Q: The target is a lipocalin-like domain-containing protein from Larkinella, possibly just one domain of it: MQWKHFHRSVAGLSGLLLVSLPWACLDDHRPPTANELLLINCRSGWMPVGVYSQGDRVGDAAPACYRMIFQSNGQLIFNRQQCSSPDTATVVAEWSLTSNSLSLPYRPGNIYGPPTGGLVEELTSSSLKFSYRGGPDKITEVWACP

The starting minibinder is: MAKVHFIDVPPEIKKKAEEILEEARKNGESYIKFLKKLYNSKRDYSVIPPFNFENDEIYIRFIPR

Backbone model:
């Protein structure tokens, strides 16, 4: 496993000789946890499966052509290049995982995107499920690593 | 039930979606039950509602699968 001190912004004024993100990209220099590695190691990117309430599908987390990629530097990448729409630009956001609390902050300009995260209920090398409230109902969002 | 907006939804689909919405409001159904019915009525595209209800408005988009 190779862990690099990358920062998502500002002056990747190299640590010393190499182009790098700022060393003080605050507190993101630690090695990833085992659960964070599961998120990061989906090479193809996470594929949207569905959004459920009490086992019934009630929507989609993203268009089927999206891939959600977790990077070790804390960036969340939405790869839309497979989509047939005129706007296929890659979209960049941030993520964090603390215990089982997954944070996926809002990004401007996204289509009415996913909630700001939730409580992880399942995370394996192939499956990510997390839940949040949709009004009085518990909503479970499901992604898969192909 | 929250205020629902349809964004870029084809007229035929919008008409059916509005019928489902009106029935849901008449029967006092939750918006989650409405979304379930709406999703099951649309097989050729994704329905991506916002689940953030802070502004008490819901925006529903048609996204081709």
């Amino acid at each position: 496993m190779q862990w690099k001190h990358f920062h998502r912004s500002v002056a990747g004024l190299s640590g010393l000789l190499l182009v790098s993100l700022p060393w003080a990209c605050l507190d993101d220099h630690r090695p990833p946890t085992a659960n964070e590695l599961l998120l990061i190691n989906c090479r193809s990117g996470w594929m949207p499966v569905g959004v459920y309430s009490q086992g019934d599908r009630v929507g989609d987390a993203a268009p089927a052509c999206y891939r959600m990629i977790f990077q070790s530097n804390g960036q969340l990448i939405f790869n839309r290049q497979q989509c047939s729409s005129p706007d296929t630009a890659t979209v960049v956001a941030e993520w964090s995982l603390t215990s089982n609390s997954l944070s996926l902050p809002y990004r401007p300009g996204n289509i009415y995107g996913p909630p700001t995260g939730g409580l992880v209920e399942e995370l394996t090398s192939s499956s990510l499920k997390f839940s949040y409230r949709g009004g009085p109902d518990k909503i479970t969002e499901v992604w898969a690593c192909p | 039930m929250a205020k629902v907006h349809f964004i870029d939804v084809p007229p035929e689909i919008k008409k059916k979606a509005e019928e489902i919405l009106e029935e849901a409001r008449k029967n006092g159904e939750s918006y989650i039950k409405f979304l379930k019915k709406l999703y099951n009525s649309k097989r050729d595209y994704s329905v991506i509602p916002p689940f953030n209800f802070e502004n008490d408005e819901i925006y529903i988009r048609f996204i081709p699968r």

A: Every structure and outcome here is a computed prediction, not a laboratory measurement.

Q: What is the verdict on V47K with R61L: a help, a hindrance or neither for binding?

A: A predicted hindrance. In the parent sequence, binder strand residue V47 hydrogen-bonds through its backbone to target D60, and R61, on the next strand, rests against target I111. The mutant has no reliable placement on the target, and the blame can't be divided between the swaps.

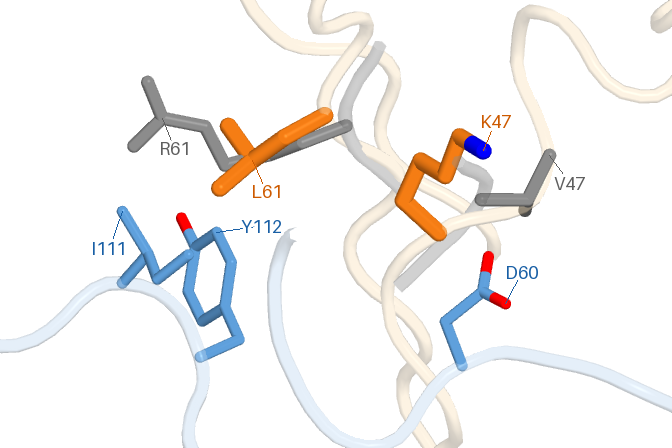
V47K and R61L overlaid on the parent's pose near target D60, I111 and Y112, with old side chains gray, new ones orange and target residues blue. Only one of the repeated predictions is pictured each time, with dashes for its possible hydrogen bonds; the text follows the consensus of the predictions, so the two can differ.

Q: Is the L35M and K36Y mutant an improvement or a regression?

A: A predicted regression, with its position left uncertain. On the binder's second helix, L35 only grazes target V58, while K36 forms a salt bridge with target D56. Tyrosine can't supply that positive charge, a plausible cause, though L35M may contribute.

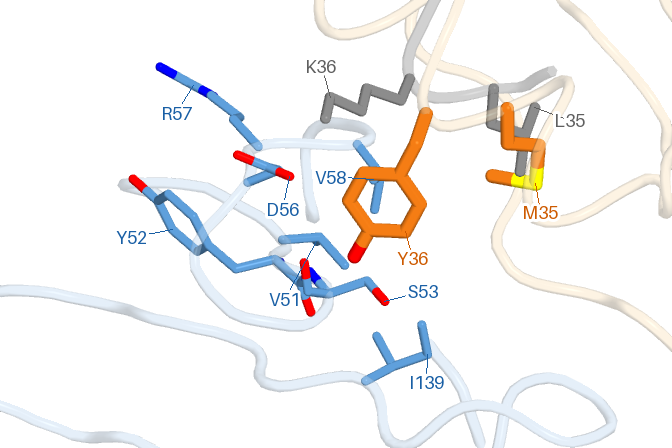
L35M and K36Y overlaid on the parent's pose near target D56, R57 and V58.

Q: Is I32P expected to enhance or reduce affinity?

A: It is expected to reduce it. I32, on the same helix, lies against target S53 and D137, and the mutant finds no convincing fit. Proline lacks the backbone NH used in helical hydrogen bonding, so it may distort the helix as well as lose those contacts.

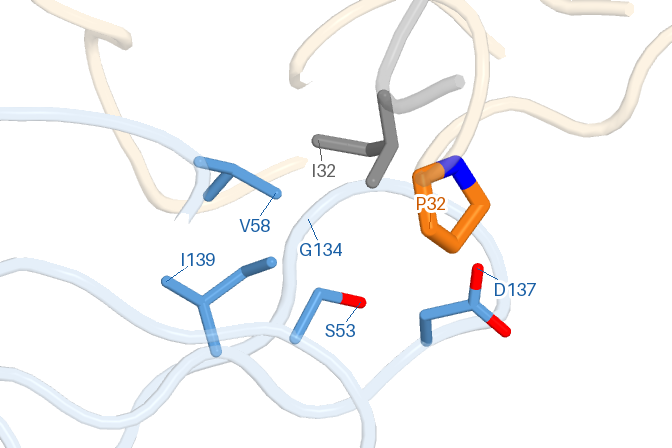
I32P near target S53 and D137.

Q: Do I7R and P49I together help or hinder?

A: Neither, by prediction, so the parent sequence stays. These two binder strand positions start without steady contacts. R7 now reaches target I111, while I49 sits against target G59 and makes a backbone hydrogen bond with D60. However, binder Y59 loses target Y112, which may offset the gains.

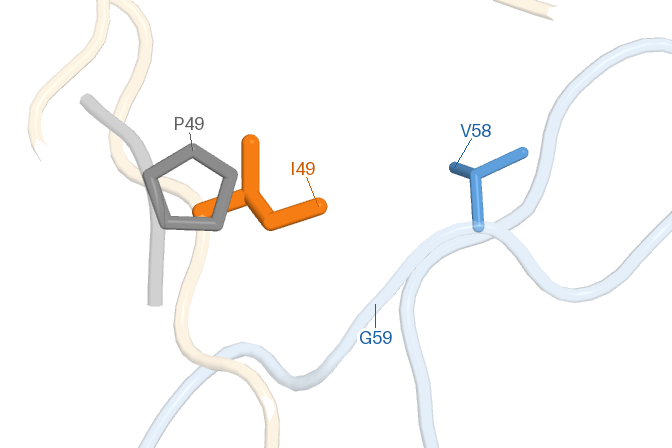
P49I near target V58 and G59.

Q: How does V47R compare with the parent sequence?

A: It is a predicted regression, with no dependable binding pose. Arginine might seem a good partner for target D60, but V47 bonds to that residue through its backbone. Valine favors strands and may hold the backbone in the right shape, which would also fit the result with V47K.

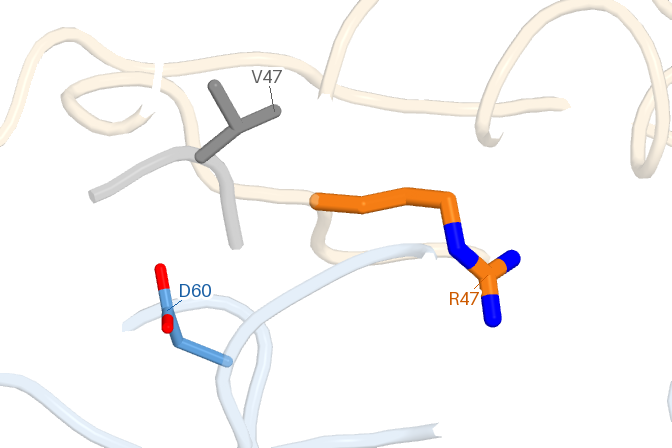
V47R overlaid on the parent's pose beside target D60.

Q: Should Y39Q with I63R raise or lower affinity?

A: Affinity is expected to fall, and the complex becomes uncertain. Y39, on the binder's second helix, hydrogen-bonds to target R57 and covers R57, V58 and G59. I63, on its third strand, touches target P63. Both swaps make a nonpolar contact surface more polar, and either could be responsible.

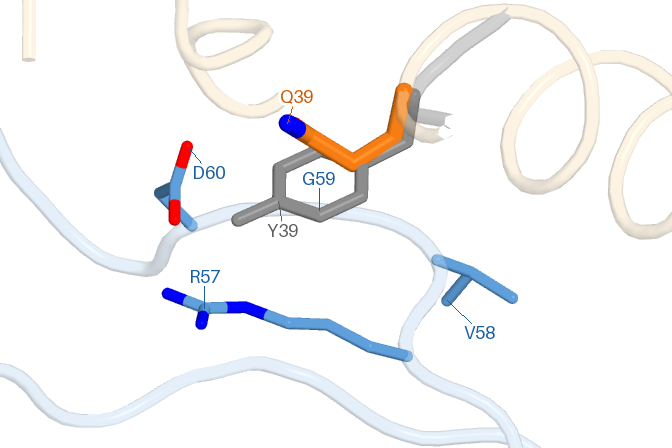
Y39Q overlaid on the parent's pose along target R57 to D60.

Q: What is the verdict on Y39M alone?

A: Neither help nor hindrance is predicted, and it isn't kept. Methionine gives up target R57, hydrogen bond included, but still covers V58 and G59. That suggests nonpolar bulk matters more here than the tyrosine hydroxyl.

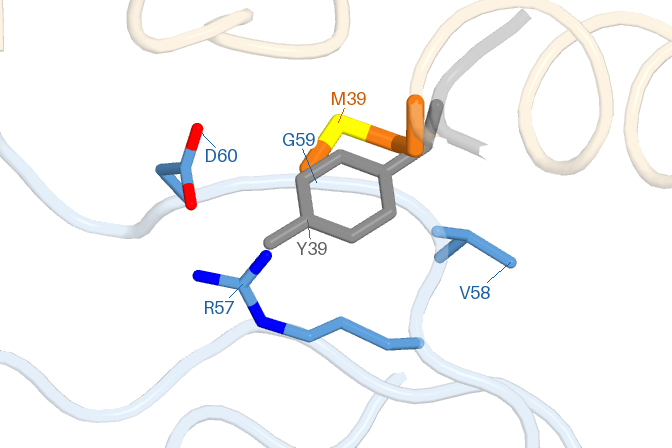
Y39M along target R57 to D60.

Q: Is L35R with Y59V a step forward or back?

A: A predicted step back, with no clear docking position. L35R puts a charge beside the target's nonpolar V58. Y59V removes the ring that the binder's third strand lays against target Y112. Either could plausibly hurt.

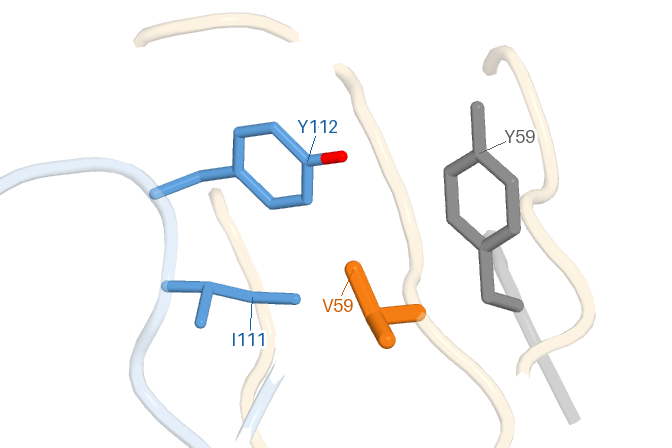
Y59V near target I111 and Y112.

Q: Is I63L expected to strengthen or weaken binding?

A: It is expected to do neither, so I63 stays. Leucine meets target P63 just as isoleucine does, suggesting that this contact tolerates a different branching of the same nonpolar bulk.

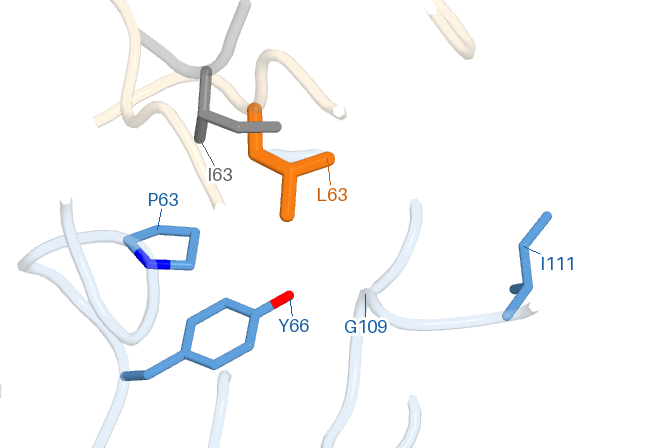
I63L near target P63, Y66 and I111.

Q: Does I48E help or hinder?

A: It is predicted to hinder. I48, on the binder's second strand, nestles against target A62 and P63, and the mutant can't be placed with confidence. A carboxylate probably suits this nonpolar patch poorly, especially with the target's acidic D60 nearby.

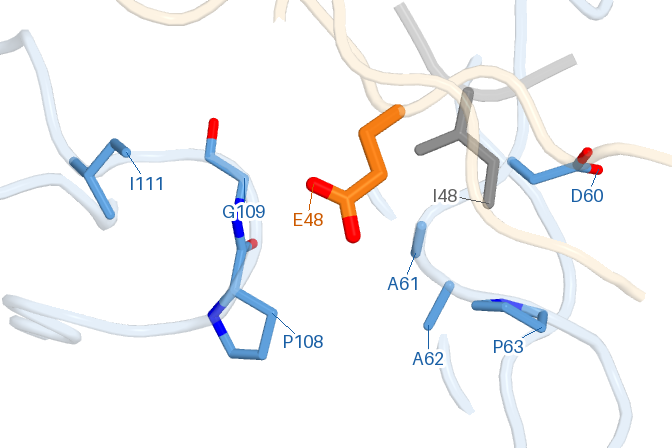
I48E near target D60, A62 and P63.

Q: Is the K42E and R61E mutant an improvement or a regression?

A: A large predicted improvement, and it becomes the parent sequence. Binder loop position 42 has no steady target contact before or after. Position 61 trades its contact with target I111 for a hydrogen bond to the backbone of target N110, where glutamate can act as an acceptor. That bond may explain the gain, but the swaps also make the binder more negative, and neither is tested alone.

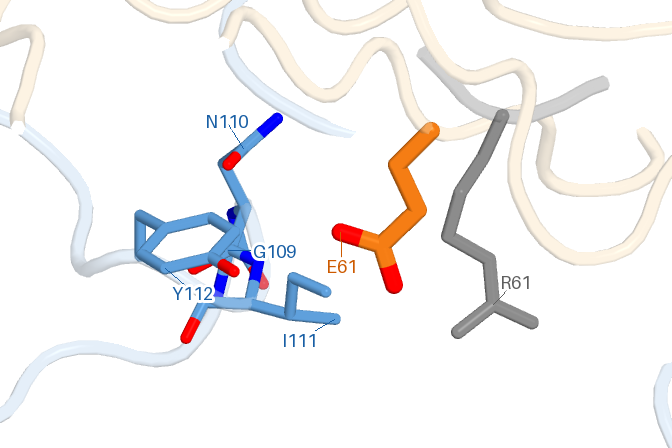
R61E beside target G109 to Y112.

Q: Is P50L expected to enhance or reduce affinity?

A: It is expected to enhance it greatly, and joins the parent sequence. The local contacts don't explain why: P50, on the binder's second strand, only skims target N110 in the design it is swapped out of, and leucine just brushes Y112 and P114.

Elsewhere, binder Y31 gains hydrogen bonds to target S53 and D137 and leans on D137. Binder I32 loses D137, and binder F51 loses target V51 and G134. Removing proline's backbone constraint may let the whole binder settle differently.

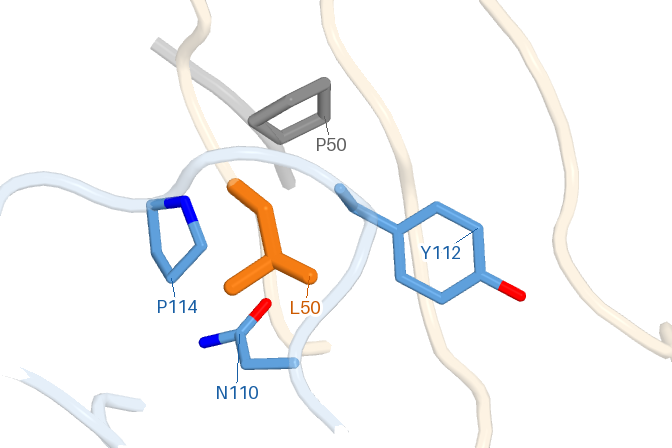
P50L near target N110, Y112 and P114.

Q: What is the verdict on Y39D?

A: A large predicted hindrance, leaving no trustworthy pose. Binder Y39 now hydrogen-bonds to target R57 and lies across R57, G59 and D60. Aspartate is probably too short and polar to cover that stretch, and D60 may repel it. This fits the earlier tolerance for methionine.

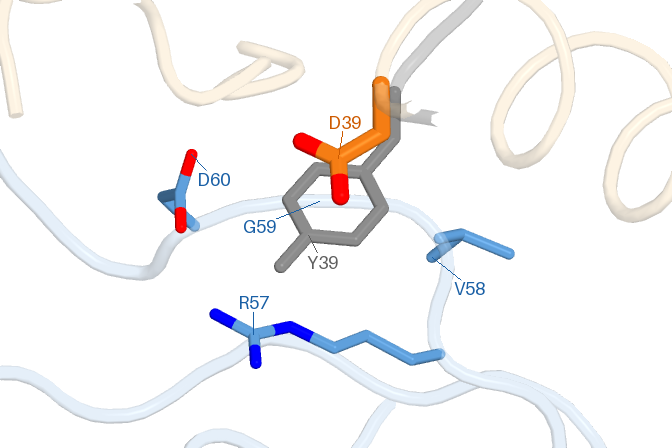
Y39D overlaid on the parent's pose along target R57 to D60.

Q: Does S46G improve on the parent sequence or fall behind it?

A: It falls behind in the prediction. S46, on the binder's second strand, sits against target D60, which glycine scarcely reaches. Binder N52 picks up target P114, apparently without compensating. Glycine's flexibility may also loosen the strand next to V47's backbone bonds.

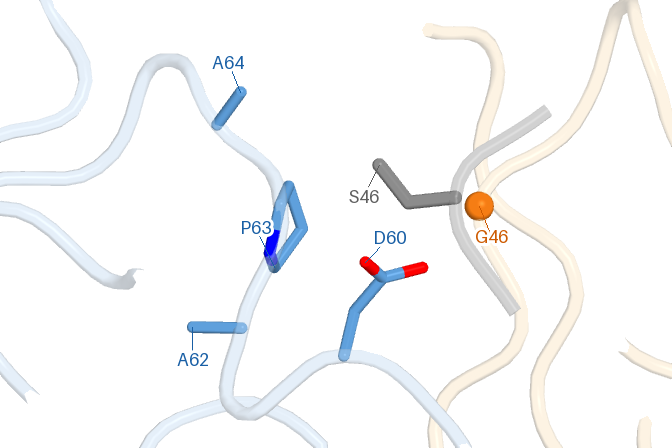
S46G near target D60, A62 and P63.

Q: Should K14Q with Y39D raise or lower affinity?

A: It is expected to lower it sharply, and the binder's placement is unresolved. K14, on the binder's first helix, has no steady target contact. Y39D again removes the ring lying over target R57, G59 and D60, and its effect alone is enough to account for this result.

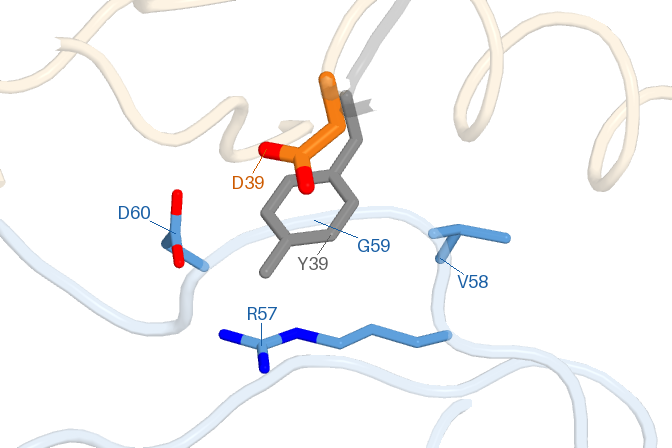
Y39D, from the mutant with K14Q, overlaid on the parent's pose along target R57 to D60.

Q: Is Y39D with P49I a help or a hindrance?

A: A large predicted hindrance, again without a credible pose. Binder P49 now rests on target V51 and G59, so both swaps alter existing contacts. Since Y39D is so costly alone, this says little about P49I, except that it brings no rescue.

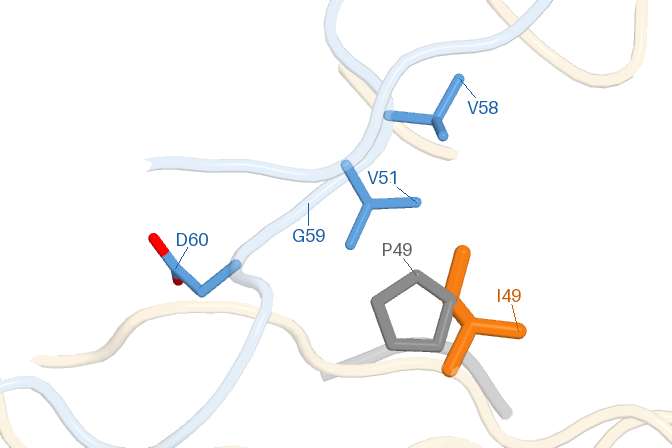
P49I, from the mutant with Y39D, overlaid on the parent's pose near target V51, V58, G59 and D60.

Q: Which design comes out best overall?

A: The one carrying K42E, P50L and R61E, which is predicted to bind far better than the start and has a confidently modelled interface: MAKVHFIDVPPEIKKKAEEILEEARKNGESYIKFLKKLYNSERDYSVIPLFNFENDEIYIEFIPR

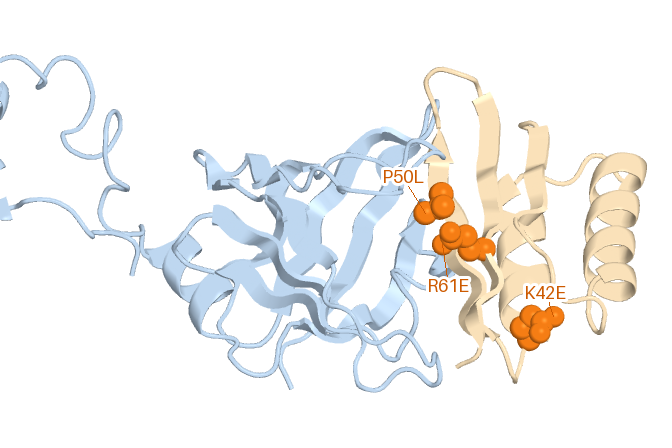
The final complex, with the target pale blue, the binder pale orange and the side chains changed from the start as orange spheres.

Q: What does this target want from a binder?

A: The predictions favor a helix and a strand that together cover the target from S53 to P63. On the binder's helix, Y31 offers hydrogen bonds to target S53 and D137, I32 and L35 supply nonpolar contacts, and K36 pairs a positive charge with target D56. Position 39 favors a large, mostly nonpolar side chain: tyrosine or, on the starting design, methionine.

On the binder's strand, the predictions favor serine at 46, valine at 47 with its backbone bonded to target D60, and nonpolar I48 against target A62 and P63. Isoleucine or leucine at 63 also suits target P63. Around the edges, binder I7 and Y59 meet target Y112, while binder P49, F51 and F53 meet target V51, I139 and G134 respectively, though none of these is tested alone.

The predicted gains come from leucine at 50, apparently indirectly, and from glutamates at 42 and 61 as a pair. The swaps to avoid are proline at 32, aspartate at 39, glycine at 46, arginine at 47 and glutamate at 48.